User: How does a small helical binder grip a surface where hydrophobic strand residues lie beside acidic loops and exposed backbone? The target is a bacterial DUF523 domain-containing protein, and the minibinder has 67 residues.

Target: MEKVLISSCLLGNKVRYNASGLSISEQELVWLKLNVELIVMCPEVSAGLPTPRPPAEIILGQGADVIDRKASVVGDDGHEVTAEFLHGAELALKKCREQGIRYAILAEGSPSCGSVQIYDGTFTGVKIPGQGVTAAMLIREGIKVYSQHTLANLKHELETLELHERMEVHG

Starting binder: MTPEEKALRVRIIMERLLHKGFKDFAKAKGLEPKAESRELFLRTWLDHPDYLALKAEYMKEVEAVLQ

Structure prediction before any mutation:
């Protein structure tokens, strides 16, 4: 059974910056529990960030640029939280390496976990294509990242992998 | 610290100032933090006494980097 990292807020846990949770559907959660071993974490909380916390955006780049020390993560209160975001991403990567995790489901819309969109750093609600710090770090290390919006793609990938493994064993 | 690293550190400080200043402006004016509000902030507020006072505090961080 494949091990999959999942953001704890996608299971209804109230760990986002505004102390809210995001939930995937009951049907999606049932399918995941039957087909994968879920490894639960929140990179920002694991790094010691409070709940709630000021909303944050990446400035001067995106997640990969933060990893490369060319950009920063800043709260709307003017405080820099780059070190905390990097630490959370490193903890997520360490978990993936220790558990043999190849797939992650991260919550879209954060400077840590956004996989296809991030806020543009102007604190005006504008999103641009890009990846958060954790998403970028996992992707750089070959981990396939999905979100609450792309679970069907993950399901297809896992079913395809299972069929390929059955063909290799039997034939 | 290389001159390039110092320049990046200063740029980060100035961006932090700008974002805090924008948040304070939007609150003071009762405006939503939108692109239009940010444009108004940039056009009208950078010489306002409240922004200049905030800037003076952030400039202490800049001086520490440049020393």
């Amino acid at each position: 059974m494949e091990k999959v990292l999942i953001s704890s807020c996608l299971l209804g846990n109230k760990v986002r910056y505004n102390a809210s949770g995001l939930s995937i559907s009951e049907q999606e959660l049932v399918w995941l529990k039957l087909n994968v071993e879920l490894i639960v974490m929140c990179p920002e909380v694991s790094a010691g960030l409070p709940t709630p916390r000021p909303p944050a955006e990446i400035i001067l780049g995106q997640g990969a640029d933060v990893i490369d020390r060319k950009a920063s993560v800043v709260g709307d209160d003017g405080h820099e939280v780059t070190a905390e975001f990097l630490h959370g991403a490193e903890l997520a990567l360490k978990k993936c390496r220790e558990q043999g995790i190849r797939y992650a489901i991260l919550a879209e819309g954060s400077p840590s976990c956004g996989s296809v969109q991030i806020y543009d750093g102007t604190f005006t609600g504008v999103k641009i294509p890009g990846q958060g710090v954790t998403a970028a770090m996992l992707i750089r290390e070959g981990i396939k990242v999905y979100s609450q919006h792309t679970l069907a793609n993950l399901k297809h990938e896992l079913e395809t992998l299972e069929l390929h493994e059955r063909m290799e064993v039997h034939g | 610290m290389t001159p390039e690293e110092k320049a990046l550190r200063v740029r980060i400080i100035m961006e932090r100032l700008l974002h805090k200043g924008f948040k304070d402006f939007a609150k003071a004016k009762g405006l939503e933090p939108k692109a239009e509000s940010r444009e108004l902030f940039l056009r009208t507020w950078l010489d306002h006494p409240d922004y200049l006072a905030l800037k003076a505090e952030y400039m202490k961080e800049v001086e520490a980097v440049l020393q």

Expert: It has to cover nonpolar patches while leaving polar groups with partners or access to water. All structures and outcomes here are predictions from a model, with no experimental test behind them.

User: What does proline in place of Ala35 do?

Expert: This mutant scores above the start and becomes the working design. Alanine, in the binder's second helix, only grazes target Thr124, whereas proline rests against both Thr124 and Val126. Its ring probably supplies extra nonpolar surface for this loop.

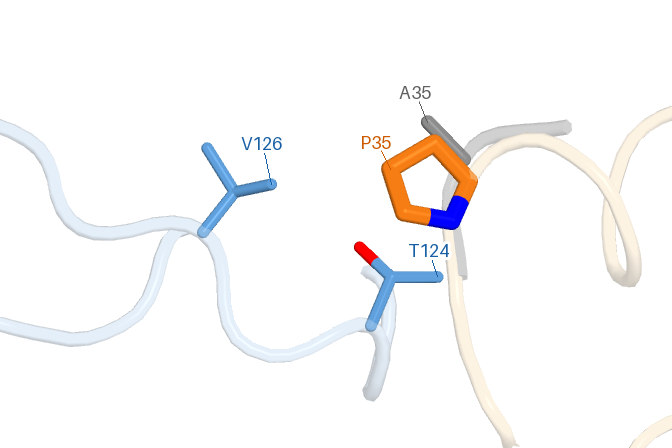
Proline (orange) in place of Ala35 (gray), with target Thr124 and Val126 in blue. Dashes in these pictures mark polar contacts in a single prediction; the text counts only contacts that most of the models share.

User: What about methionine in place of Phe22, with tyrosine in place of Pro35?

Expert: The pair is predicted to be very harmful. Both original rings lie against target Thr124, and the mutant has no reliable bound arrangement. Flexible methionine may cover the loop poorly, or tyrosine may crowd it, but their effects cannot be separated.

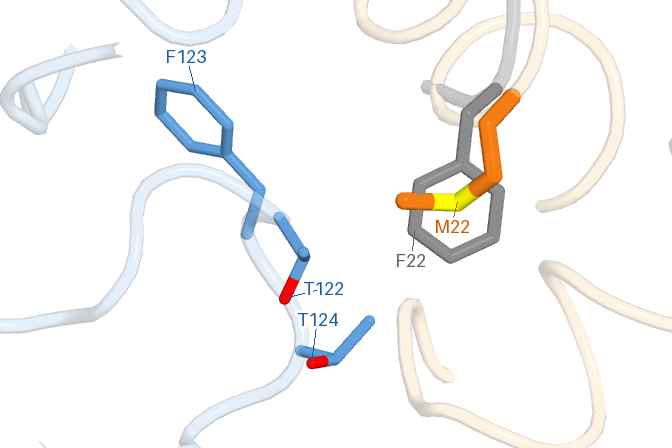
Methionine in place of Phe22, with target Thr122, Phe123 and Thr124.

User: And arginine in place of Pro33?

Expert: By the model, this mutant is far more likely to bind, and it becomes the working design. Proline, in a binder loop, only skims target residues Phe123 to Gly125. Arginine lies against target Asp76 and forms a salt bridge with it, suggesting that a long, positive side chain suits this spot. Binder Tyr58 also gains a hydrogen bond to the backbone of target Gly78.

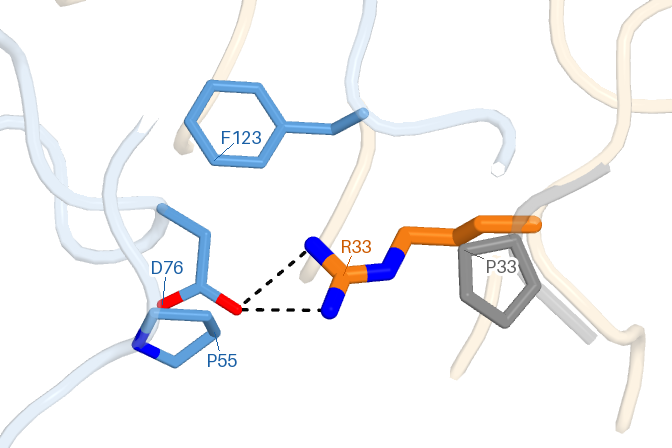
Arginine in place of Pro33, with target Pro55, Asp76 and Phe123.

User: How does lysine in place of Arg33 compare?

Expert: It scores below the working design. Lysine keeps the salt bridge to target Asp76 but loses the packing, so arginine's broad, flat guanidinium group seems to offer something beyond charge.

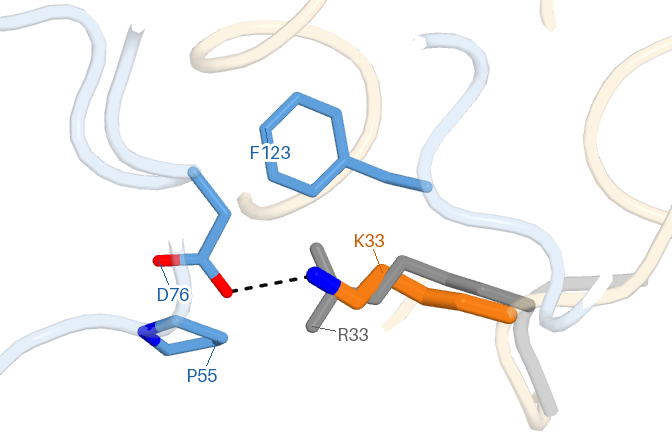
Lysine in place of Arg33, with target Pro55, Asp76 and Phe123.

User: Suppose proline in place of His19 accompanies lysine in place of Arg33?

Expert: That mutant scores far below the working design. His19, in the first helix, contacts target Ile59 and Phe123 and hydrogen-bonds to the Gly121 backbone; the mutant cannot be placed with confidence. Lysine alone costs less, which points to added damage from proline, plausibly because it interrupts the helix's backbone hydrogen bonding.

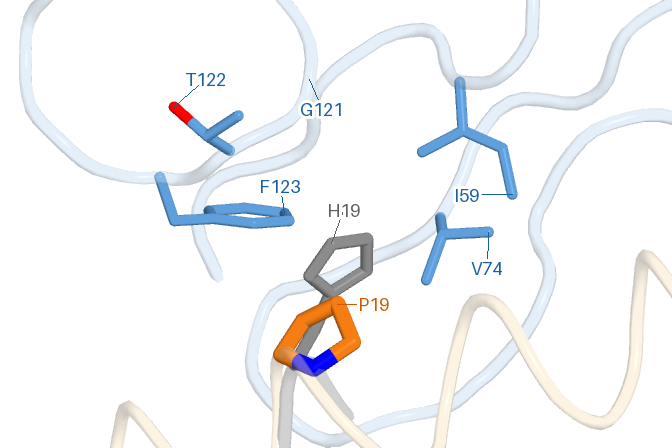
Proline in place of His19, laid onto the earlier design's pose, with target Ile59, Gly121 and Phe123.

User: What about asparagine in place of Arg33?

Expert: Binding becomes far less likely, by the model, and no convincing complex emerges. Short, neutral asparagine cannot reproduce the salt bridge to target Asp76. That is probably only part of the reason, since the designs with proline here dock without that bridge.

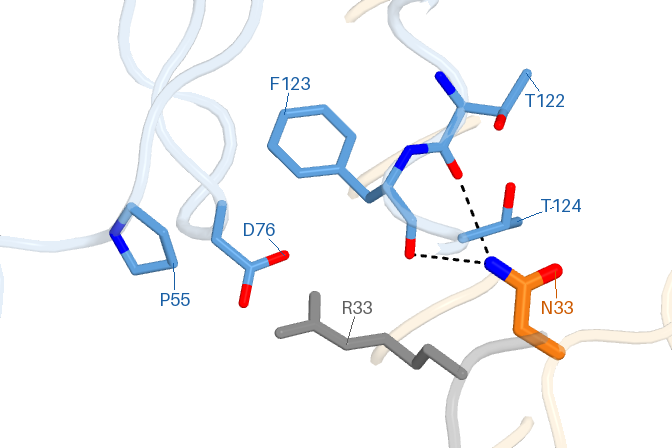
Asparagine in place of Arg33, with target Asp76, Phe123 and Thr124.

User: What happens with glutamine in place of Leu8?

Expert: It is predicted to be harmful. Leucine, early in the first helix, leans on target Lys70, and glutamine trades that packing for a hydrogen bond to the same residue's backbone. The bond may not repay the lost nonpolar contact and the cost of taking an amide out of water.

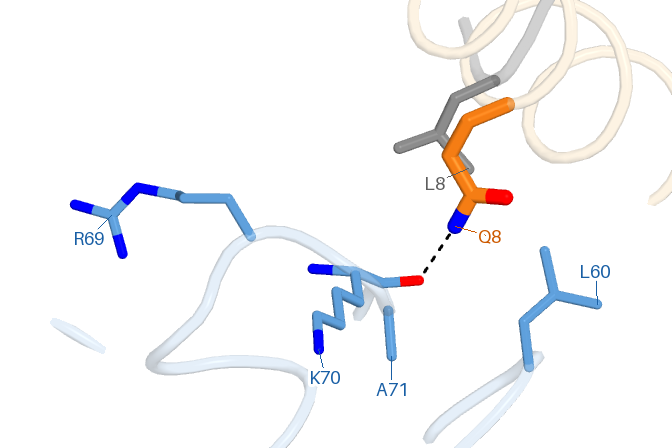
Glutamine in place of Leu8, with target Leu60, Arg69 and Lys70.

User: And threonine in place of Tyr58?

Expert: The mutant scores below the working design. Tyrosine reaches from the third helix to the backbone of target Gly78, while the shorter threonine makes no lasting contact. The first helix's contacts change too: binder Glu15 shifts from target Ile59 to Leu60, binder His19 from target Ile59 to Asp76, and binder Arg16 stops packing against Gly78. The cost may lie in this rearrangement.

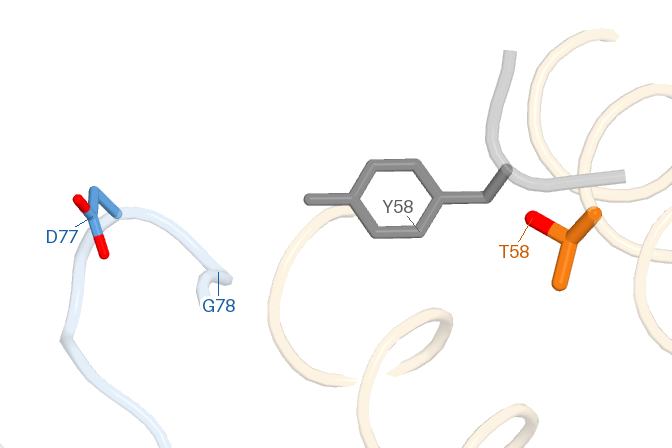
Threonine in place of Tyr58, with target Asp77 and Gly78.

User: How about isoleucine in place of His19, with lysine in place of Arg38?

Expert: Together they score far above the working design, and both are carried forward. Isoleucine gives up histidine's contacts with target Ile59 and Gly121, keeps Phe123, and adds Val74 and Asp76. A branched hydrocarbon plausibly fits well between valine and phenylalanine. In the second helix, lysine keeps arginine's contact with target Thr124 and replaces packing against Thr122 with a hydrogen bond to its backbone. Either mutation, or both, could account for the gain.

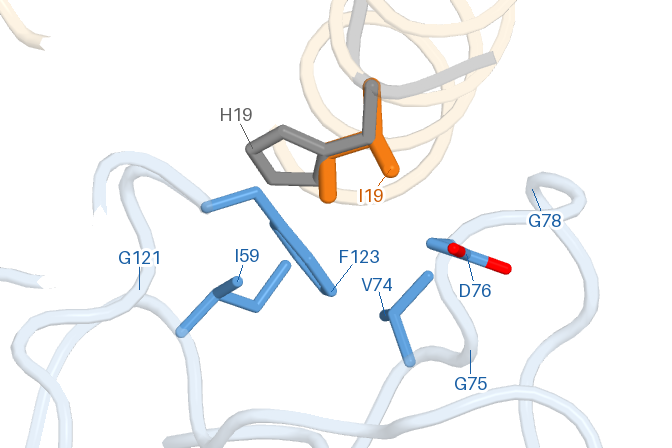
Isoleucine in place of His19, with target Ile59, Val74, Asp76 and Phe123.

User: What of serine in place of Thr2, plus threonine in place of Lys34?

Expert: They are predicted to be harmless, but bring no gain and are not kept. Both sit in binder loops. Position 2 has no persistent target contact with either side chain, and position 34 only brushes target Thr124, so there seems little to disturb.

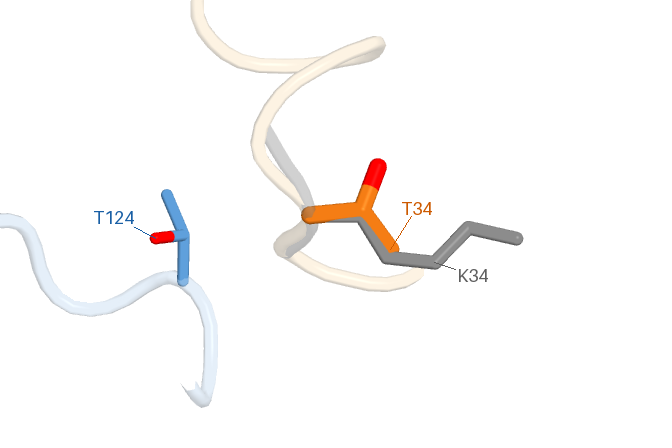
Threonine in place of Lys34, with target Thr124.

User: And lysine in place of Ile12?

Expert: This mutant is far less likely to bind, by the model. Isoleucine in the first helix sits against Ser72 on a target strand, and with lysine the docking becomes uncertain. A likely cause is a charge forced into close quarters, where it would lose surrounding water.

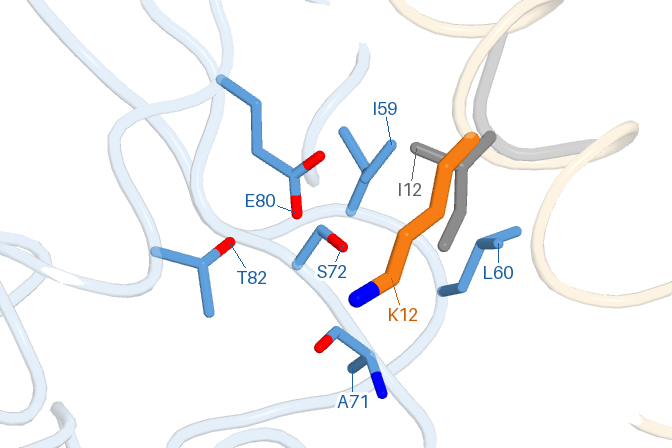
Lysine in place of Ile12, laid onto the earlier design's pose, with target Ile59, Leu60 and Ser72.

User: What follows from tyrosine in place of Leu8 and serine in place of Lys20?

Expert: The mutant scores about level with the working design, which stays. Tyrosine packs against target Lys70 and Ala71 and hydrogen-bonds to Ala71 and Ser72, while binder Ile12 gains contact with target Ile59 and Leu60. However, serine largely loses the first helix's contact with target Asp77, and binder Tyr58 loses its hydrogen bond. Gains and losses may cancel, or each may matter little.

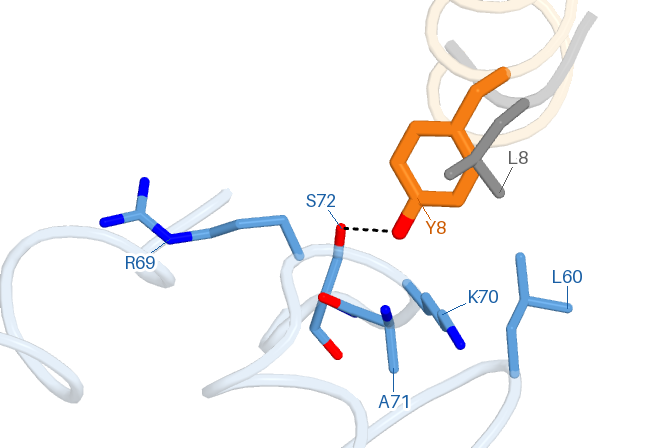
Tyrosine in place of Leu8, with target Lys70, Ala71 and Ser72.

User: How does tyrosine in place of Phe22 fare?

Expert: It is predicted to be harmless, and the working design is unchanged. Either ring reaches from the first helix to target Thr124, so the added hydroxyl appears tolerated. Binder Tyr58 again loses its bond to target Gly78 without evident cost.

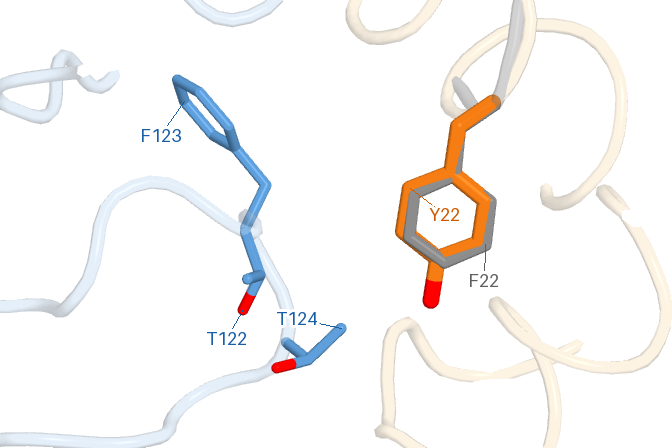
Tyrosine in place of Phe22, with target Thr122, Phe123 and Thr124.

User: And glutamine in place of Lys38?

Expert: Binding is about as likely as before, by the model, and lysine stays. Glutamine keeps the contact with target Thr124 but lacks the bond to the Thr122 backbone. Neither that bond nor the positive charge seems essential.

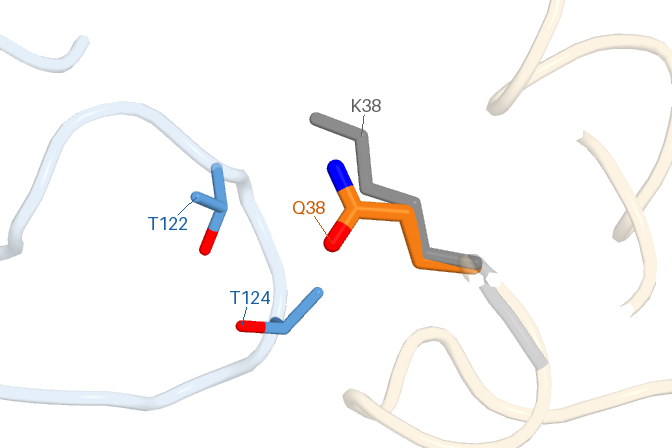
Glutamine in place of Lys38, with target Thr122 and Thr124.

User: What about tyrosine in place of Arg16?

Expert: It scores far below the working design. Arginine, in the first helix, lies against target Val74 and Gly78 and hydrogen-bonds to the Gly78 backbone. Tyrosine keeps that packing, adds target Ile59 and Glu80, and hydrogen-bonds to Ser72 and Glu80, but both this position and binder Tyr58 lose their bonds to Gly78. The contacts alone do not explain so large a drop; losing a positive charge beside an acidic loop may contribute.

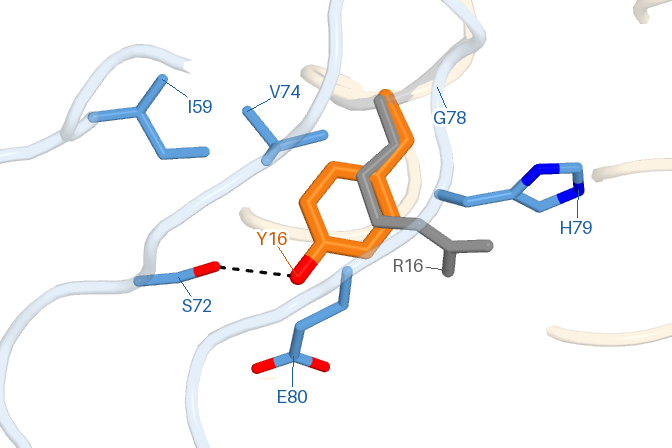
Tyrosine in place of Arg16, with target Ser72, Val74, Gly78 and Glu80.

User: What does threonine in place of Tyr58 do in the current working design?

Expert: Here it is predicted to be harmless, though it is not kept. The bond to target Gly78 disappears as before, but other contacts hold. With Ile19 and Lys38 present, the binder may depend less on its third helix.

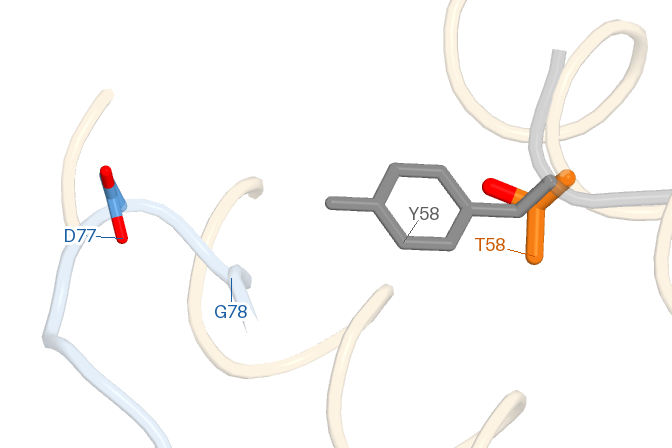
Threonine in place of Tyr58, with target Asp77 and Gly78.

User: Which design ranks highest overall?

Expert: The one carrying Ile19, Arg33, Pro35 and Lys38. It scores far above the start, and its interface is predicted with confidence.

Final binder: MTPEEKALRVRIIMERLLIKGFKDFAKAKGLERKPESKELFLRTWLDHPDYLALKAEYMKEVEAVLQ

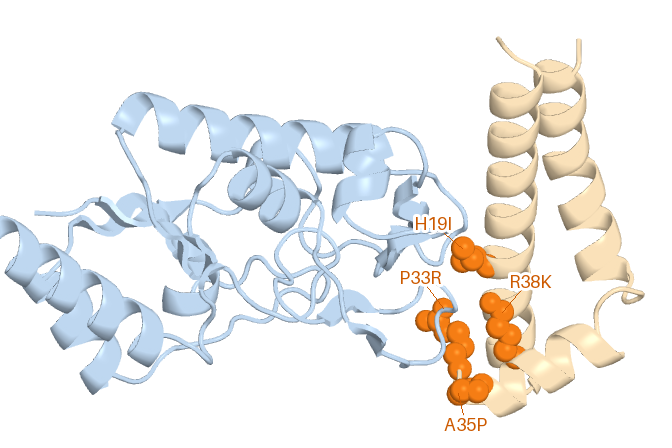
The final complex, with the target pale blue, the binder pale orange and side chains that differ from the start as orange spheres.

User: So what does this target want from a binder?

Expert: The predictions favor a first helix with nonpolar packing: binder Leu8 on target Lys70, Ile12 on target Ser72, and Ile19 against target Val74 and Phe123, although Ile19 is assessed only alongside a second mutation. For the target's acidic loop, they favor arginine at binder positions 16 and 33, meeting the Gly78 backbone and Asp76. Binder Lys23 and Arg9 add salt bridges to target Asp76 and Glu80, respectively.

Around target Thr124, they favor an aromatic ring at binder position 22, proline at 35, and a long side chain such as lysine or glutamine at 38. Positions 2 and 34 tolerate the changes tried, and the value of Tyr58 depends on the rest of the binder.

They argue against glutamine at 8, lysine at 12, tyrosine at 16, proline at 19, shorter side chains at 33, and methionine at 22 combined with tyrosine at 35. Extra contacts alone do not ensure better predicted binding.